# Interface edits in a minibinder for N-acetylglucosaminylphosphatidylinositol deacetylase

The site on N-acetylglucosaminylphosphatidylinositol deacetylase posed a problem of mixed chemistry. Exposed backbone along a strand lay among basic, acidic and nonpolar side chains, so a binder had to cover the surface while compensating polar groups for the water it displaced.

Target sequence: MQLDILGVGAHPDDIELGCGATIAKEVHFGKKVGILDLTRGELGTRGTPEIRLREAKNAGEVLGISLRAQLNLRDGFFINDQDSQLEVVKVLRKYRPKIVLCNAVRDRHIDHGKGAKLVSDACFLSGLRKIDTGQEVWRPKQVYHYIQWQDMIPDFVVDVSGFLETKINAILAYKSQFYDPNSKEPETPISSKNFVESVSHRARNLGRIIGVESGEGYVATRYPAVDRISDLI

Starting minibinder: MGLPRPGETDDEYEDRIHRELEEELGQEIKAVEILDEDDEDDDGKILVVELVFDDPDDPDREIVYEYRFRYRNGRRIAQEFERR

Here is the predicted structure of the unmutated complex.
Amino acid sequence: MQLDILGVGAHPDDIELGCGATIAKEVHFGKKVGILDLTRGELGTRGTPEIRLREAKNAGEVLGISLRAQLNLRDGFFINDQDSQLEVVKVLRKYRPKIVLCNAVRDRHIDHGKGAKLVSDACFLSGLRKIDTGQEVWRPKQVYHYIQWQDMIPDFVVDVSGFLETKINAILAYKSQFYDPNSKEPETPISSKNFVESVSHRARNLGRIIGVESGEGYVATRYPAVDRISDLI
Amino acid sequence: MGLPRPGETDDEYEDRIHRELEEELGQEIKAVEILDEDDEDDDGKILVVELVFDDPDDPDREIVYEYRFRYRNGRRIAQEFERR
Repeated sequence: MQLDILGVGAHPDDIELGCGATIAKEVHFGKKVGILDLTRGELGTRGTPEIRLREAKNAGEVLGISLRAQLNLRDGFFINDQDSQLEVVKVLRKYRPKIVLCNAVRDRHIDHGKGAKLVSDACFLSGLRKIDTGQEVWRPKQVYHYIQWQDMIPDFVVDVSGFLETKINAILAYKSQFYDPNSKEPETPISSKNFVESVSHRARNLGRIIGVESGEGYVATRYPAVDRISDLI
Repeated sequence: MGLPRPGETDDEYEDRIHRELEEELGQEIKAVEILDEDDEDDDGKILVVELVFDDPDDPDREIVYEYRFRYRNGRRIAQEFERR
């Protein structure tokens, strides 16, 4: 299987929160999208790695993704070393995505910036023929970084009008992590009703800024190439 | 969930994998078939299983996954759900 897009998150749910509507839209238009979780989210206050796996599978089905993959890097403690880079390279060479979407370059959670750097480095290394993984080399054409906890000025915004509900449904598939009025587990920064509502508010505000209903913002570390100025709206 | 145990028949292994995956995924699996068991490199092993589920949105359809596990030194180091 070859993918058009691979979403990468440090923890299960990062992708759904950051670019779930973009993914749902691309799938609707016939693109093959996969998600890679770098960790199992095993340090999360709520839930367990086993519950998180079920929730991640269910969220992926809501989005209509073709692949859900998980590595076993250590939540909170993984580092950007050769072994971790090679595990990501093996996924990149196997599924050959044209575009990679990954963690915010800077954010509240320490794993988000680490994940962004690890994935970016792995994307570069994946094109080097002397890095032998027993696979054909592949370098994704672009890496874009979604926005997470901390607001950032996006370099571009994707129109995701009509896909916000699918995004929210995918997020709510993580019943252990997000708002559940019947939960007996401790409160977290993301378990409030207000947090779930704030995901919609950000998308609507980004939509307002670009003149559509809903948007998702991205940071680029390299200029996106545009073939003709008339392709920009 | 893991590799075959000493003295375990192929049928016993597949039945155990079926039960353990139902527990892991928290849902009933209509069918499980082991597609491949292979060595990837000196210390690595791969297990590939086919999982069949009923489609919750269409009772006349099935959803099929290829579920792949990678092990190193007996420890699971990665897993993949590929929808077919």

All structures and binding outcomes here were predicted, with no affinity measurements behind them. Each mutant was made from, and compared with, the best design so far, called the incumbent.

## The strand pairing and its flanks

The binder's fourth strand paired with the target's strand. The first mutant carried I77->S and F81->R. Binder I77 had formed a backbone hydrogen bond with target N72, while F81 had paired with target R68 and rested against K57. The calculation strongly disfavored the mutant. No reliable pose emerged, possibly because arginine was unwelcome near two basic target residues, although I77->S could also have contributed.

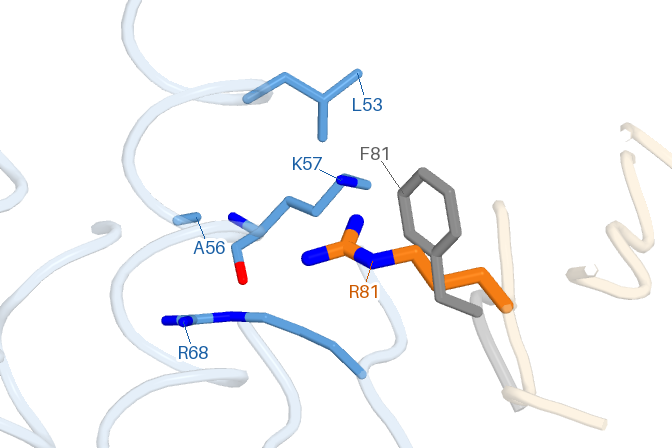
F81->R near target L53, A56, K57 and R68, with the old side chain gray, the new one orange and target residues blue. Only one of the repeated predictions is pictured each time, with dashes for its possible hydrogen bonds; the description keeps to bonds found in a majority of the models.

F53->Q and E80->D replaced a ring that lay against target K57 and a glutamate that touched target A69, formed a salt bridge with K94 and hydrogen-bonded to Y95. The edits were predicted to destabilize the complex greatly. Binder Q53 hydrogen-bonded to target K57 and E61, but D80 retained only A69. The shorter acid probably reached its partners less easily.

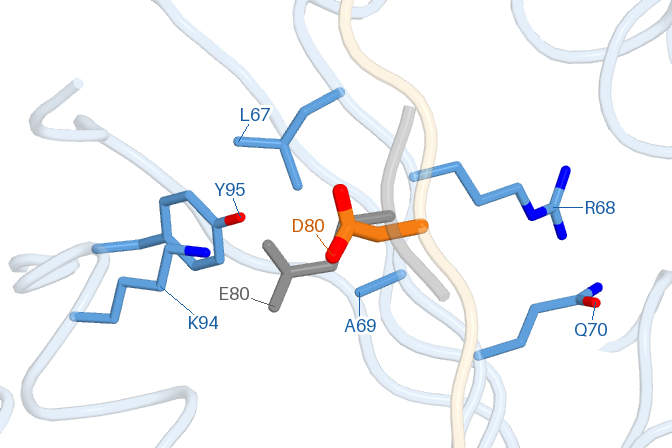
E80->D with target L67 to Q70, K94 and Y95.

In the binder's helix, E23->F accompanied E24->T. E23 had grazed target R54, and E24 had made a backbone hydrogen bond to it while touching target L53. Predicted stability was essentially unchanged, and the incumbent stayed. Both new residues made backbone hydrogen bonds to R54, suggesting that side-chain identity mattered little here.

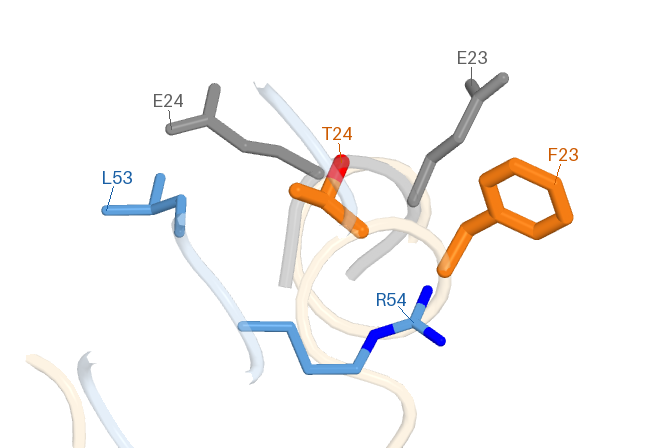
E23->F and E24->T beside target L53 and R54.

Q27->D, R68->K and F81->K altered, respectively, a hydrogen-bond partner of target K57, a positive charge near target K94, and the ring against K57. This combination was heavily disfavored by the calculation and could not be placed reliably. A cation at binder position 81 was again a plausible cause, though not an isolated one.

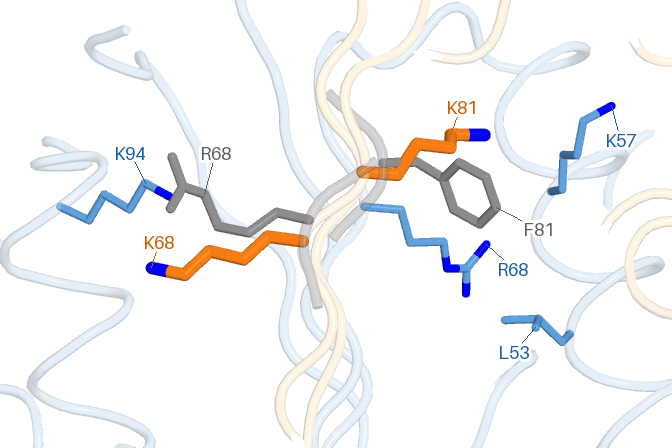
Binder F81->K and R68->K with target L53, K57, R68 and K94.

Q27->K and E82->L changed the glutamine bonded to target K57 and a glutamate touching target M1. Together they were predicted to destabilize the complex. Binder L82 added contact with target L67, and K27 formed a salt bridge with target E61 but sat near K57. Repulsion between the lysines may have offset the gains.

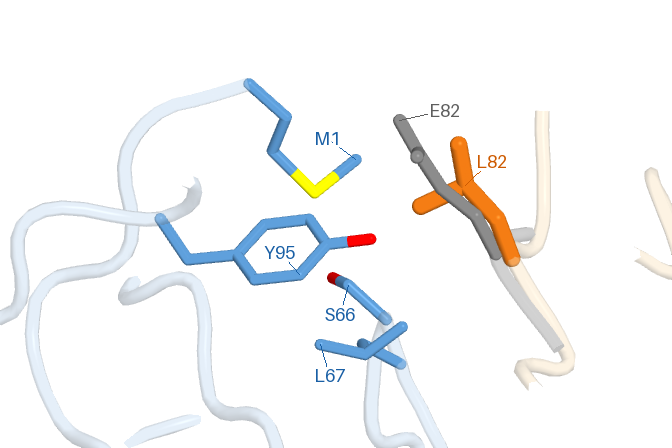
E82->L among target M1, S66, L67 and Y95.

L25->F and E82->R replaced residues that lay against target L53 and M1, respectively. The calculation disfavored the pair. Binder F25 gained a backbone hydrogen bond to target R54 and R82 reached target L67, but hydrogen bonds elsewhere disappeared, including the pairing of binder R83 with target S66. The larger side chains may have shifted the interface.

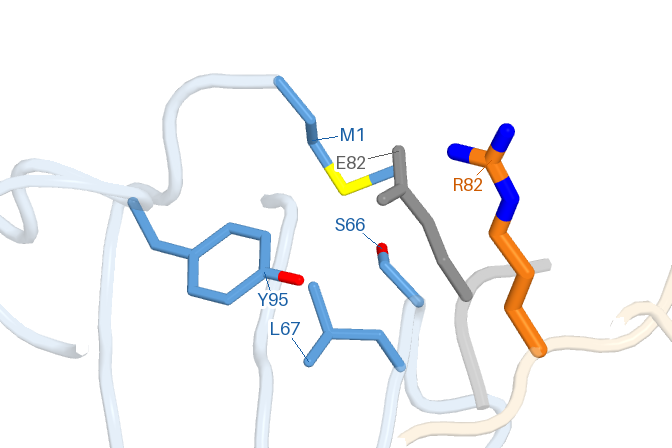
E82->R among target M1, S66, L67 and Y95.

L25->A trimmed the side chain touching target L53, while A78->L enlarged the one touching target L71. A large destabilization was predicted, with no dependable binding geometry. Lost packing at the helix or crowding along the strand could have been responsible.

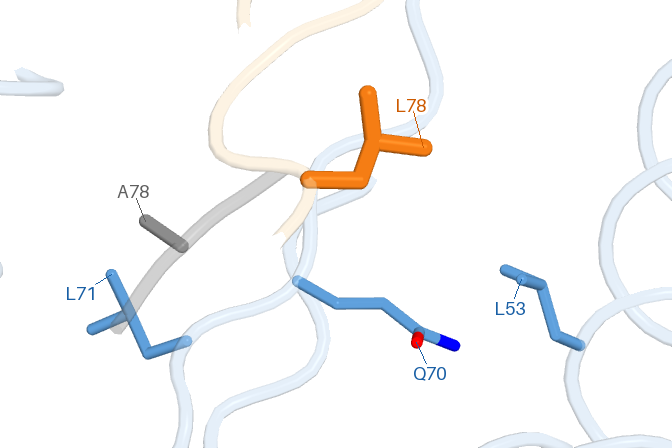
A78->L overlaid on the earlier design's pose, with target L53, Q70 and L71.

## The middle of the paired strand

Q79->I was combined with F81->P. Binder Q79 had engaged target Q70 through both backbone and side chain, and F81 had contacted target K57 and R68. The mutant was strongly disfavored by the calculation, and its placement was uncertain. Proline lacks a backbone amide hydrogen and fits strands poorly, so it probably disrupted the pairing.

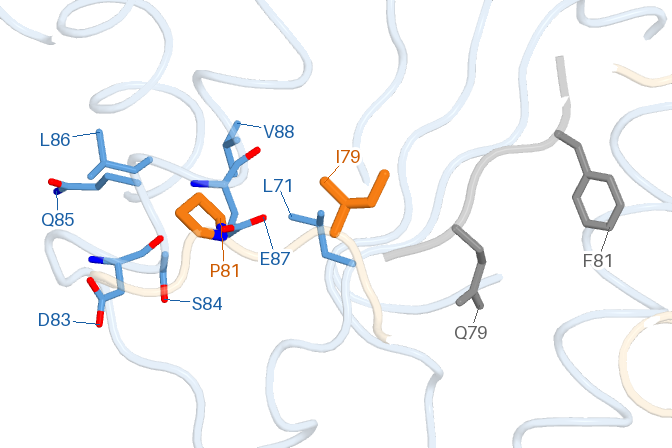
Q79->I and F81->P overlaid on the earlier design's pose, with target L71 and D83 to V88.

Q79->I was then combined with F81->Q, altering the same contacts with target Q70, K57 and R68. These edits were predicted to stabilize the complex, and the mutant became the incumbent. Both positions kept their backbone pairing, and I79 packed against target L53 as well as Q70. Binder R76 and E82 gained hydrogen bonds to target Q70 and Y95, respectively. Isoleucine plausibly supplied useful nonpolar contact. The preceding mutant differed only at position 81, which showed that the calculation much preferred glutamine to proline there.

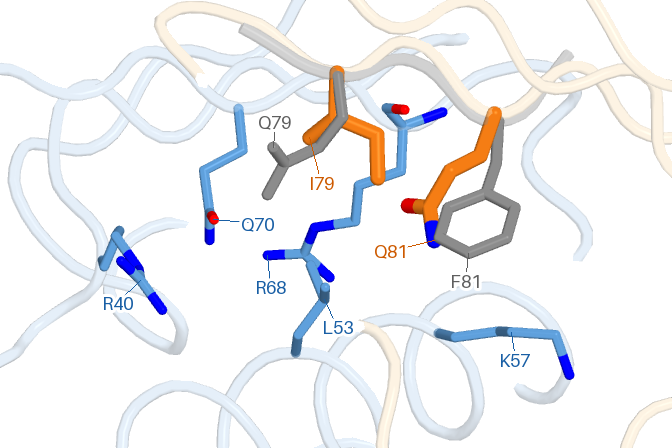
Q79->I and F81->Q with target R40, L53, K57, R68 and Q70.

## Side chains around the pairing

Q27->E and E80->S changed a residue now resting on target R54 and the glutamate bonded to target K94 and Y95. The calculation disfavored this mutant. Binder E27 formed a salt bridge with target K57, but S80 touched only target A69, and binder R70 lost its bridge to target E87. The losses probably outweighed the new ion pair.

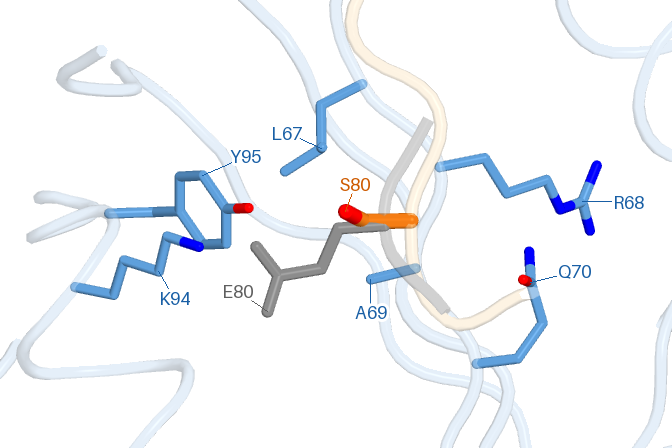
E80->S with target L67 to Q70, K94 and Y95.

Y65->E came with R76->V. Binder Y65 had covered target K57 and E61 and hydrogen-bonded to the latter, while R76 had bonded to target Q70 and N72 near R40. The pair was predicted to destabilize the complex severely. E65 formed a salt bridge with K57, and V76 kept only the backbone bond to N72. An ion pair may have been a poor substitute for the ring's broad contact, though the edits were not separated.

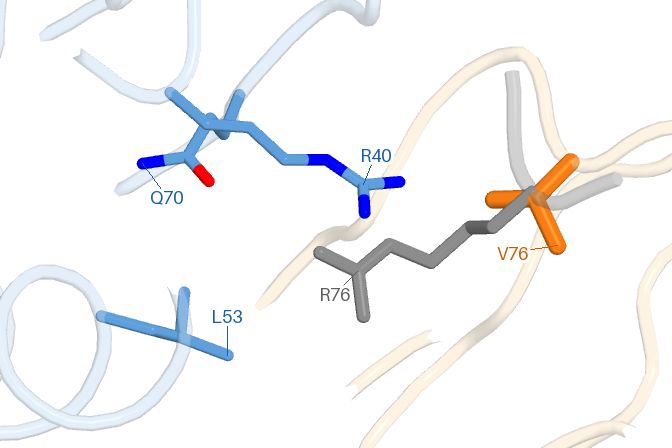
R76->V near target R40, L53 and Q70.

I77->V, A78->V and E80->L affected the backbone partner of target N72, an alanine grazing target Q70 and L71, and the acid engaging target K94 and Y95. The calculation strongly disfavored them and yielded no credible pose. Leucine could not reproduce the acid's polar bonds, and extra bulk at binder position 78 may have compounded the loss.

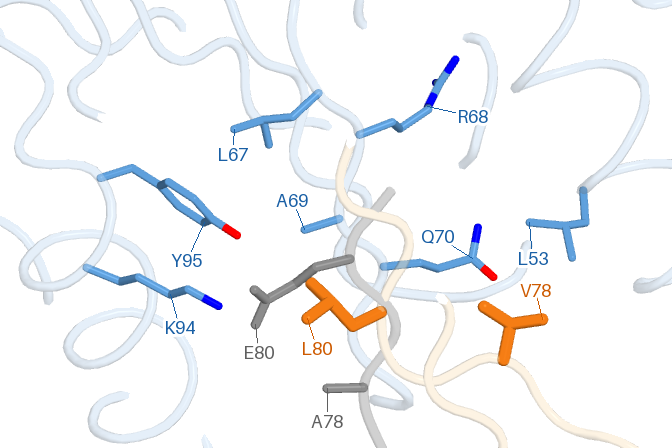
E80->L and A78->V with target L53, L67 to Q70, K94 and Y95.

I77->N, I79->V and E80->D changed the partners of target N72, of L53 and Q70, and of K94 and Y95, respectively. The complex was predicted to be greatly destabilized. Binder N77 and V79 stayed paired, and this time D80 reached both K94 and Y95. V79 lost target L53 and binder R76 lost its bond to Q70, but the contacts did not fully explain so large a penalty.

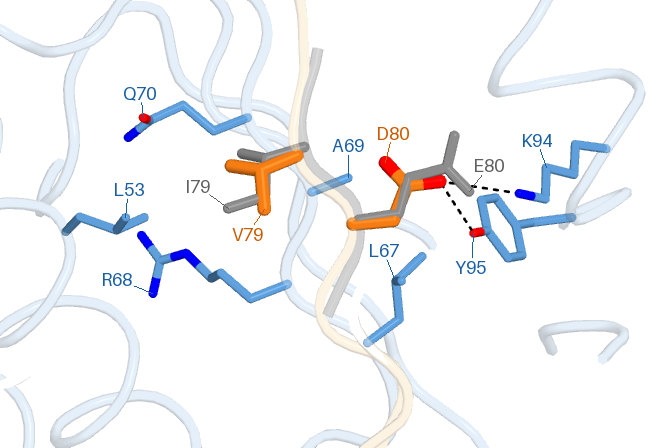
E80->D and I79->V with target L53, L67 to Q70, K94 and Y95.

L25->A, E37->Y and Q81->P replaced a leucine skimming target E50 and L53, a glutamate without a persistent target partner, and the glutamine paired with target R68. The mutant was sharply disfavored by the calculation. No trustworthy pose was found, consistent with proline again interrupting the strand, although L25->A had also appeared in an earlier unplaced mutant.

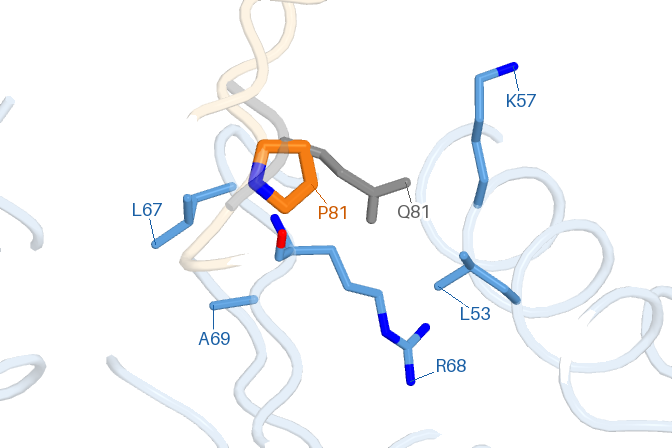
Q81->P overlaid on the earlier design's pose, with target L53, K57 and L67 to A69.

## The loop after the helix and the start of the paired strand

E24->N, G26->E and Q27->E were made together. Binder E24 had lightly brushed target E50, G26 had made a backbone hydrogen bond to target R54, and Q27 had leaned on R54. The calculation favored this mutant, which became the incumbent. E27 kept the R54 contact and added a salt bridge to target K57. E26 retained the backbone bond and lay against E50 despite their like charges, while N24 remained marginal. An acidic loop probably suited the two basic residues, this time with binder E80 intact, but no single edit could be credited.

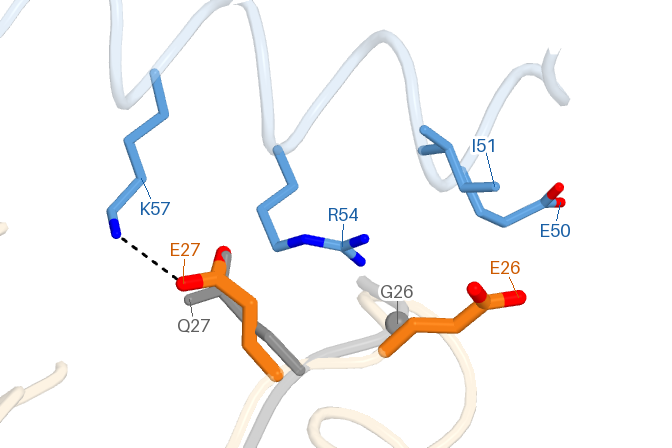
G26->E and Q27->E with target E50, I51, R54 and K57.

A31->S and R76->I changed a residue with no lasting target contact and the arginine bonded to target Q70 and N72. They were predicted to destabilize the complex. S31 made no steady contact either, I76 kept only the backbone bond to N72, and binder D43 lost its salt bridge to target K90. As with valine, losing the Q70 bond may have cost more than was gained by removing a positive charge near target R40.

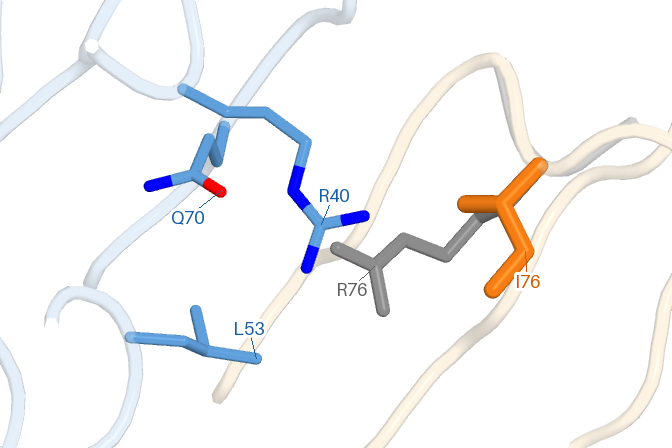
R76->I near target R40, L53 and Q70.

## The assembled interface

The best design carried E24->N, G26->E, Q27->E, Q79->I and F81->Q. The calculation strongly favored it over the start, and its interface was predicted with confidence.

Final sequence: MGLPRPGETDDEYEDRIHRELEENLEEEIKAVEILDEDDEDDDGKILVVELVFDDPDDPDREIVYEYRFRYRNGRRIAIEQERR

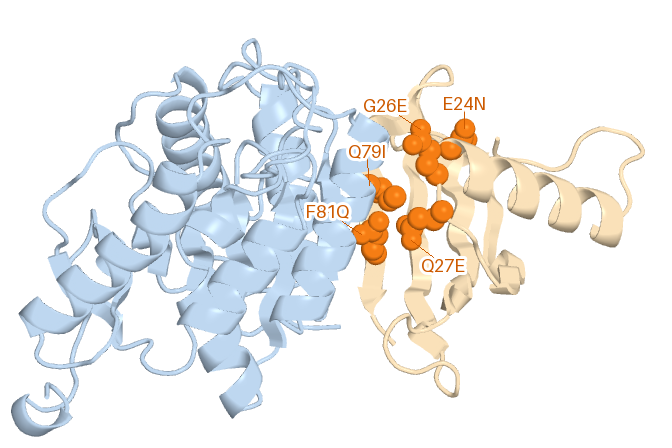
The final complex, with the target pale blue, the binder pale orange and side chains that differ from the start as orange spheres.

The predictions favored a binder strand whose positions 77, 79, 81 and 83 paired with the backbone of target N72, Q70, R68 and S66. Along it, they favored isoleucine at 79 against target L53, neutral glutamine at 81, glutamates at 80 and 82 toward target K94 and Y95, and arginine at 76 reaching target Q70. Beside it, the favored arrangement placed aromatic residues at binder positions 53 and 65 against target K57, and an acidic loop at 26 and 27 beside target R54 and K57.

The calculation disfavored mutants with proline or a cation at binder position 81, a shorter or nonpolar residue at 80, added bulk at 78, or a branched nonpolar residue at 76. Because these edits came in combinations, most of the individual preferences remained inferences.